# A nanobody against the bS18 acetyltransferase

The target was the [ribosomal protein bS18]-alanine N-acetyltransferase of Gammaproteobacteria, and the binder was a nanobody (VHH).

Target sequence: MKGSELCFRRMTLADIKWVMKVEREVYQFPWTDKIFNDCIRVGYHCWLALHQQHIVGHAVISVTAGESHMLNLSIAREHQRKGYGRQFIEFLIDEARERNAQTMLLEVRPSNAAAINCYNSAGFNEIGCRKDYYPAPEGREDALLFARQISQPADLHNS

Starting binder: EVQLVESGGGLVQPGGSLRLSCTASGMLSFNMIFGWYRQAPGNQRELAATIPYGGSTDYADSVKGRFTISRDKNTVYLQMNSLKPEDTAVYYCHLRQLRSNEGPIEYWGQGTQVTVSS

Structure prediction before any mutation:
Amino acid sequence: MKGSELCFRRMTLADIKWVMKVEREVYQFPWTDKIFNDCIRVGYHCWLALHQQHIVGHAVISVTAGESHMLNLSIAREHQRKGYGRQFIEFLIDEARERNAQTMLLEVRPSNAAAINCYNSAGFNEIGCRKDYYPAPEGREDALLFARQISQPADLHNS
Amino acid sequence: EVQLVESGGGLVQPGGSLRLSCTASGMLSFNMIFGWYRQAPGNQRELAATIPYGGSTDYADSVKGRFTISRDKNTVYLQMNSLKPEDTAVYYCHLRQLRSNEGPIEYWGQGTQVTVSS
């Protein structure tokens, strides 16, 4: 998207304080700083999204055995509803594809309609459900499993 | 739920070797980070080694070159060579399951004692 173009850079340990501020404002049961530290230490692909040099979001993906998993994607509250989530998703798909992933998978709460709509618009489809997967204030909530083919079949089949 | 079953601890002389193992069972996800932590008397529990699904192993500086973490499916191993008295500790198997965005969950083994003494 031209007028709202993002830049991306790797997350470092120095970024984790900022990441945790966003995590606590966006999620009721956020990841912890130790988890982001662990992801960096073990070589998962941890990214920041920036608009005009201001951090607007962060993400973590893993890639192995032809699969990628979107483990974390968060946009700071004041930067939501500006198309940044969709731009970040497309960047992460490109990163996973460059690392030879054929598929990207993620998990999402059924109650998170905004995220589901965003993932659907980005070409993800529901492929399953895990019962009682996420914590919730009164018990547990299922997780929807979403997937997208991210190899380049469209480029090969558009002839 | 997930259960972690550890084995392999014991008493060994300085310069000796031990191999710890930990098997995870139950409802496991793909996005698991296994680790071995240790706690010496009077100290805080500290990381010794980690191995993720789909990433790189990592080690504490104090054990690099002497310890090797490895994984075969749902079993994680810690090969400990050239053991020193300062390696004496309770060693804990650790599993972190990453659920997308929210609600990470971690599990700990009961711990196995490693004692390095002449």

The site included an aromatic-rich loop (target Y27 to W31), a helix and adjoining loop (K34 to Y44), strands bearing H69, L71 and E107, and loops bearing R109, Y133 and Y134. The binder's CDR1 lay against the strands, CDR2 around target V42, and CDR3 among the aromatic loops. Numbering was sequential along each chain and followed no antibody scheme.

All structures and binding effects, however plausible, were computed predictions rather than measurements. Every swap was in the binder, and each mutant was compared with the parent sequence, the best design up to that point.

## CDR2 and the CDR3 tip

The first swap evaluated was Y59->S, and the mutant was predicted to bind about as tightly as the parent sequence. This CDR2 tyrosine had only grazed target R41, and serine made no lasting contact, so the ring seemed to contribute little. Y59 was retained.

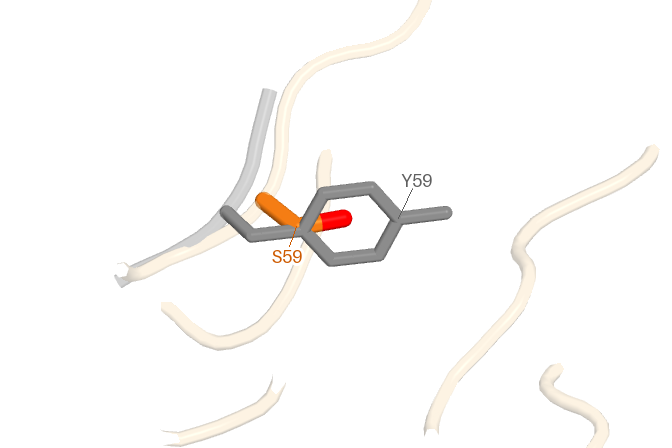
Y59->S, with no target residue near enough to draw; close-ups show old side chains in gray, new ones in orange and target residues in blue. These views use one predicted model apiece and draw its polar contacts as dashes; only those that persist from model to model count as bonds in the text.

With E102->W in CDR3, predicted binding went down sharply. The glutamate had rested against target Y27, F29 and Y134, hydrogen-bonded to the F29 backbone and formed a salt bridge with R109. The mutant could not be placed reliably and was dropped. Tryptophan was probably too bulky for this space.

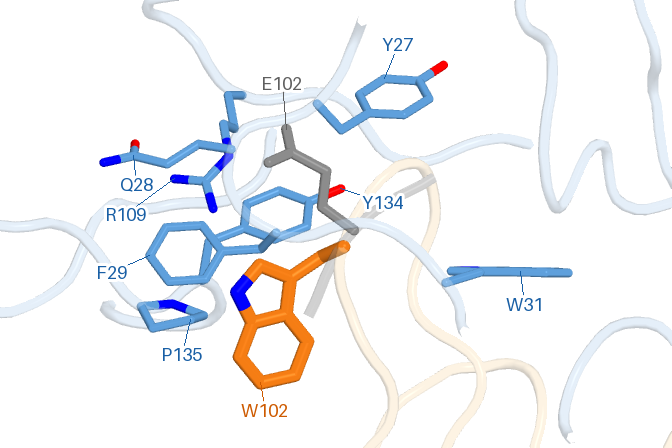
E102->W with target Y27, F29, W31, R109 and Y134.

G54->M with N101->L gave a much worse predicted binder, again without a dependable pose, and was discarded. G54 had sat at the margin of the CDR2 contact, whereas N101 in CDR3 had hydrogen-bonded to target Y27 and the backbones of L71 and L73. Leucine has no side-chain group for hydrogen bonding, a plausible cause, although the two swaps were not separated.

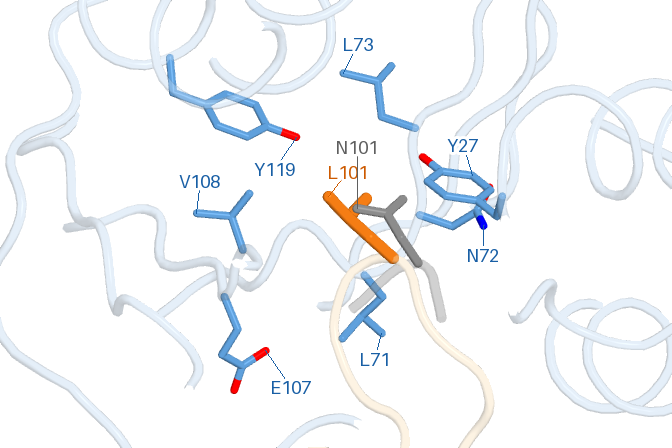
N101->L with target Y27, L71, N72 and L73.

Next to the parent sequence, the G54->H mutant bound equally well in the model. Histidine packed against target T64, which glycine had only brushed, but binder Y53 lost its own T64 contact and its backbone hydrogen bond to target Y44. Gain and loss may have cancelled, and G54 stayed.

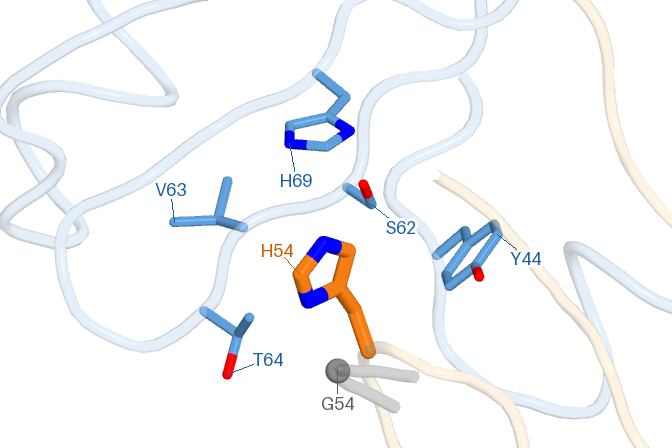
G54->H with target Y44, S62, T64 and H69.

## The target's strands and aromatic loops

The binder with S100->Q in CDR3 was a stronger predicted hit and became the parent sequence. Serine had hydrogen-bonded to target M70, E107 and Y134. Glutamine gave up the bonds to the M70 backbone and E107 side chain but kept the others, packed against M70 and L71, and reached Y119 with a new hydrogen bond. The longer polar side chain apparently filled the pocket better, even though binder E102 lost its bond to target F29.

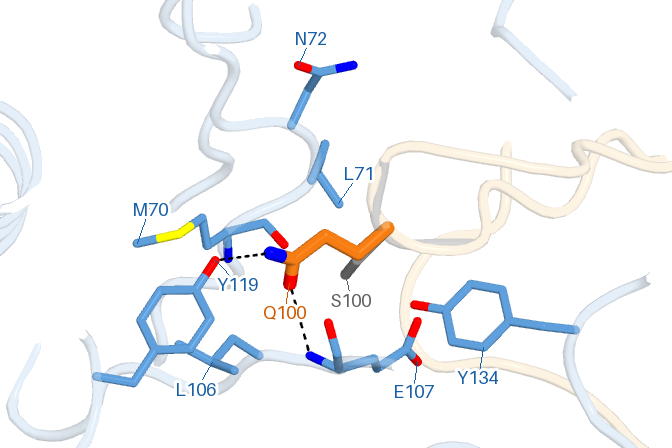
S100->Q with target M70, L71, E107 and Y119.

Taken together, F30->M and G55->A appeared neutral for predicted binding, and neither was kept. In CDR1, methionine lay against target H69 just as phenylalanine had. In CDR2, alanine turned glancing contacts with target V42 and Y44 into packing, without evident net benefit.

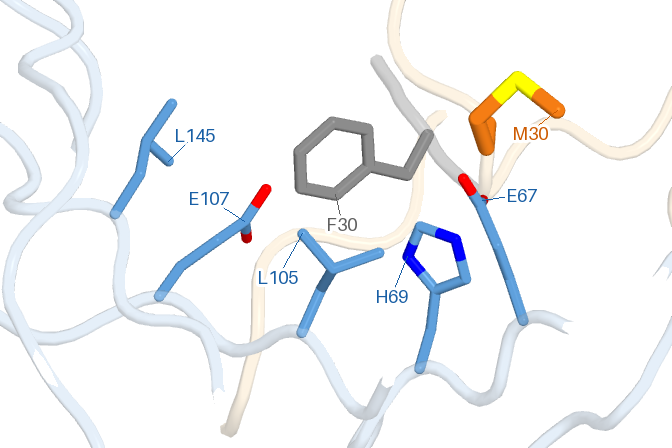
F30->M with target E67, H69 and E107.

The pair E102->S and G103->L was evaluated next, and the resulting binder was predicted to be tighter than the parent sequence. Serine gave up the salt bridge to target R109 and the packing on Y27 and F29, but stayed against Y134 and bonded to W31 through its backbone. Leucine preserved glycine's main-chain bond to target F29 and added a nonpolar contact with P30. Nearby, binder N101 gained a hydrogen bond to target N72. Neither swap could be credited alone, but the salt bridge was evidently dispensable here. Both were carried forward.

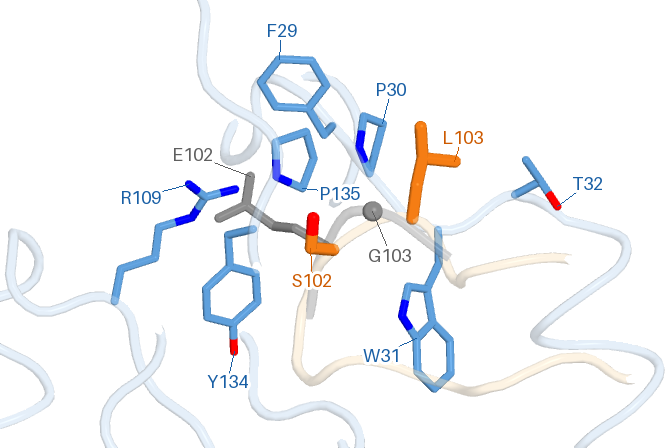
E102->S and G103->L with target F29, P30, W31, R109 and Y134.

## CDR3 flanks and the surface around target V42

With L98->R and P104->L, predicted binding fell steeply, no trustworthy pose emerged, and the pair was rejected. L98 had nestled against target W31, Y44 and L71, and P104 against I35. Either a charge in that hydrophobic patch or the loss of proline's restraint on CDR3 could have been responsible.

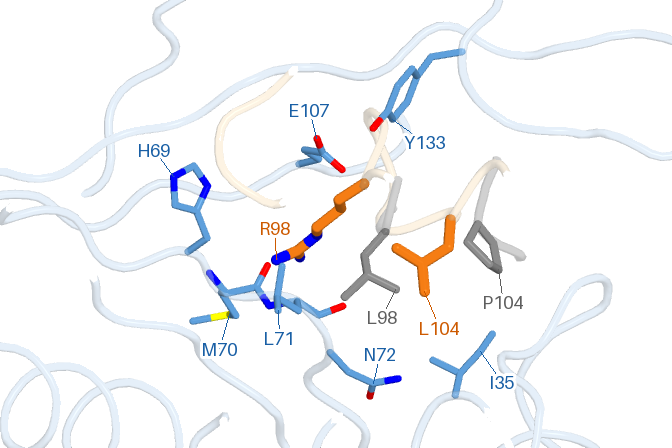
L98->R and P104->L laid onto the earlier design's pose, with target I35, H69, L71 and Y133.

G55->K with Q97->G made a far worse predicted binder and was not adopted. Lysine packed against target Y44 and bonded to the G43 backbone, while glycine removed a faint CDR3 contact with target Y133. However, binder S56 lost its main-chain bond to target V42, and binder D58 and L98 lost packing on target R41 and L71, respectively. Lysine may have displaced CDR2, or glycine may have loosened CDR3.

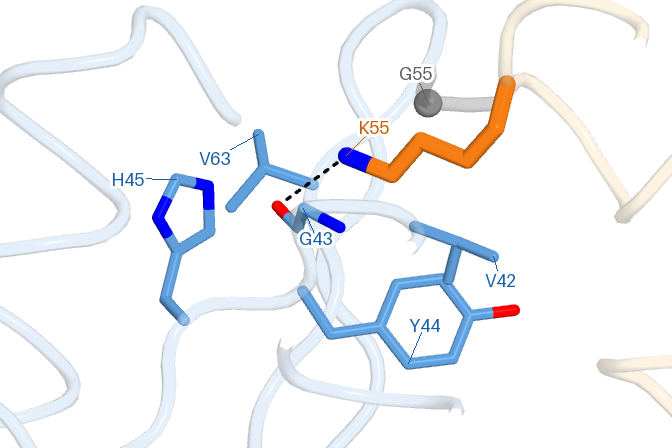
G55->K with target V42, G43 and Y44.

Compared with the parent sequence, the G54->A mutant was expected to bind equally well. Like histidine before it, alanine added packing on target T64, suggesting that this edge tolerated a side chain without rewarding it. Glycine remained.

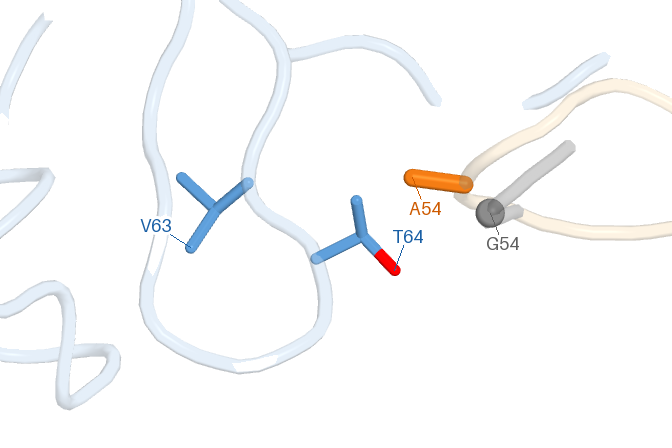
G54->A with target V63 and T64.

The binder with M32->Q and P52->I was a much stronger predicted hit and replaced the parent sequence. Position 32 in CDR1 only skimmed target Y44 before and after, while isoleucine in CDR2 covered target V42 and Y44 as proline had. Elsewhere, binder D58 gained packing on target V42, S56 switched from a main-chain to a side-chain bond with the V42 backbone, and binder S102 bonded to target R109. Isoleucine may have seated CDR2 better on this hydrophobic surface, but the contacts neither explained the size of the gain nor assigned it to one swap.

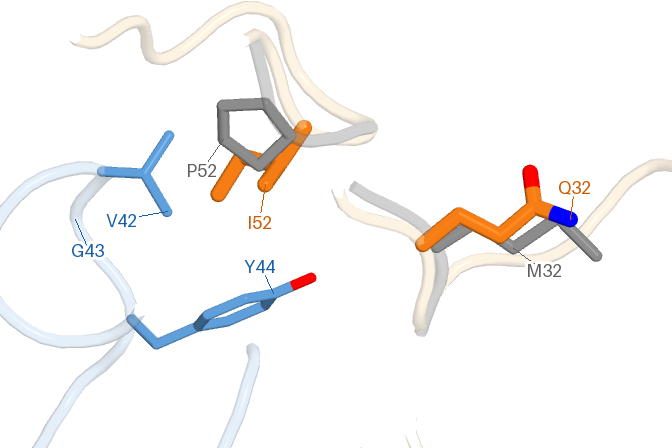
P52->I and M32->Q with target V42, G43 and Y44.

## The target helix and adjoining loop

On its own, R96->H in CDR3 appeared binding-neutral in the prediction. Histidine kept the packing on target I35 and shed both a salt bridge with D38 and an unfavorable closeness to the positively charged K34. These electrostatic changes may have offset each other, and R96 was retained.

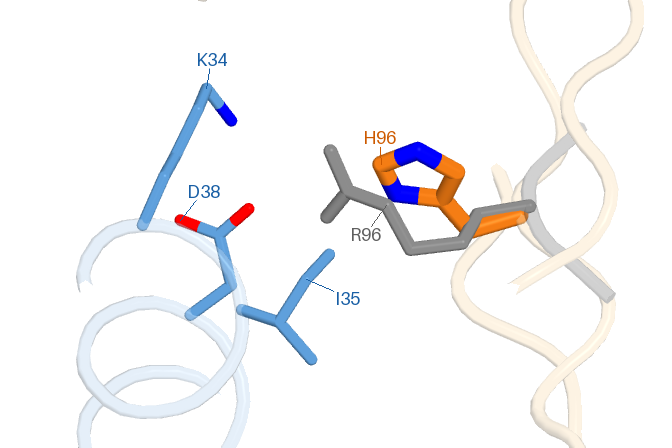
R96->H with target K34, I35 and D38.

When I52->H was evaluated, the resulting binder was predicted to be far looser than the parent sequence. Histidine still touched target V42 and Y44, but binder Y53 left target T64, and the binder's framework residue Y37 lost its hydrogen bond and packing with target K34. A flat, polar ring probably suited this surface less well than an aliphatic side chain. I52 stayed.

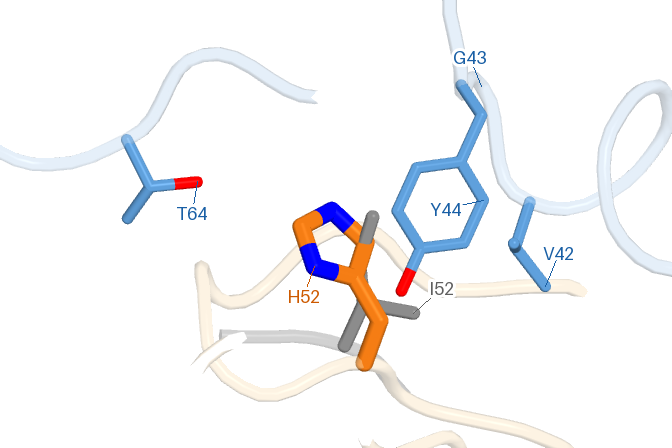
I52->H with target V42, Y44 and T64.

## Polar contacts of CDR2 and CDR3

With D58->N and L103->G, predicted binding went down, and neither was kept. Asparagine still packed against target R41 and V42 but, lacking a charge, lost the R41 salt bridge. Binder S56 also lost its bond to target V42. Glycine retained the main-chain bond to target F29 but not leucine's packing there. Either swap could have accounted for the decline.

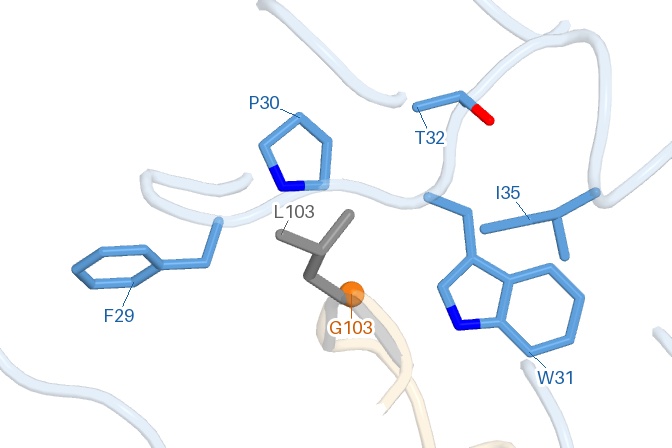
L103->G with target F29, P30 and W31.

Y59->V with N101->I gave a worse predicted binder and was set aside. Y59 had by then acquired a backbone hydrogen bond to target R41, which valine lacked. N101 had bonded to target Y27, N72, S74 and the backbones of L71 and L73, whereas isoleucine merely rested against Y27. Both mutants with a hydrophobic residue at 101 fared poorly, suggesting that this network mattered, although each carried a second swap.

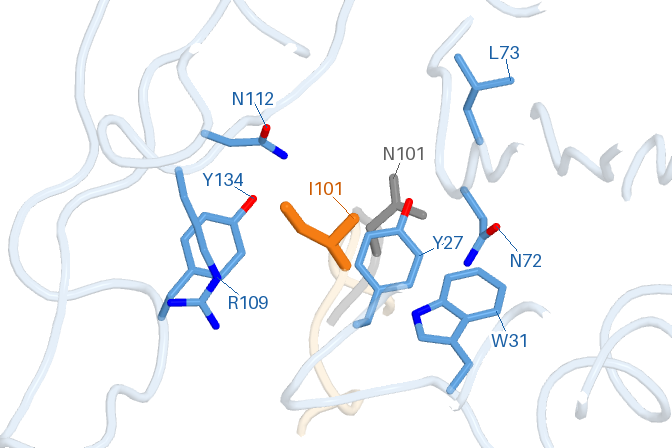
N101->I with target Y27, N72 and L73.

## What the predictions favored

The best design combined M32->Q, P52->I, S100->Q, E102->S and G103->L. It was predicted to bind far better than the starting binder, with a confidently modelled interface.

Final binder: EVQLVESGGGLVQPGGSLRLSCTASGMLSFNQIFGWYRQAPGNQRELAATIIYGGSTDYADSVKGRFTISRDKNTVYLQMNSLKPEDTAVYYCHLRQLRQNSLPIEYWGQGTQVTVSS

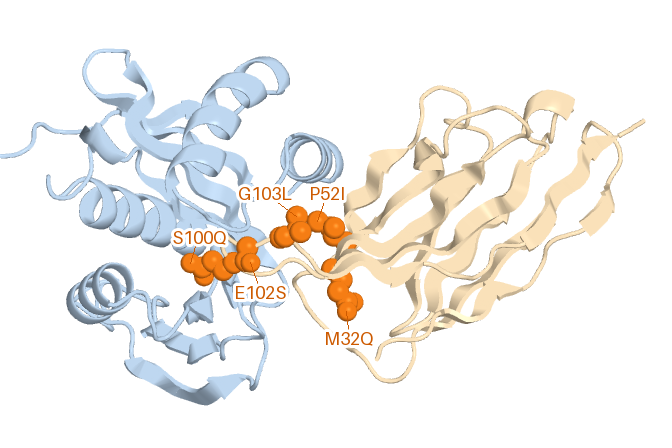
The final complex, with the target in pale blue, the binder in pale orange and side chains that differ from the start as orange spheres.

CDR3 carried much of the interface. The predictions favored a long, neutral polar side chain at binder position 100 to reach target Y119, with asparagine at 101 bonding to target Y27 and L71 to S74. They also favored a small polar residue at 102 paired with leucine at 103 against target F29. In CDR2, the preferred arrangement placed isoleucine at 52 over target V42 and Y44, and aspartate at 58 opposite target R41.

Binder positions 30, 54 and 96 tolerated the swaps tried, as did 59 with serine. The clearest things to avoid were tryptophan at 102 and histidine at 52. Evidence from paired swaps also argued, less firmly, against hydrophobic residues at 101, arginine at 98 with leucine at 104, and lysine at 55 with glycine at 97.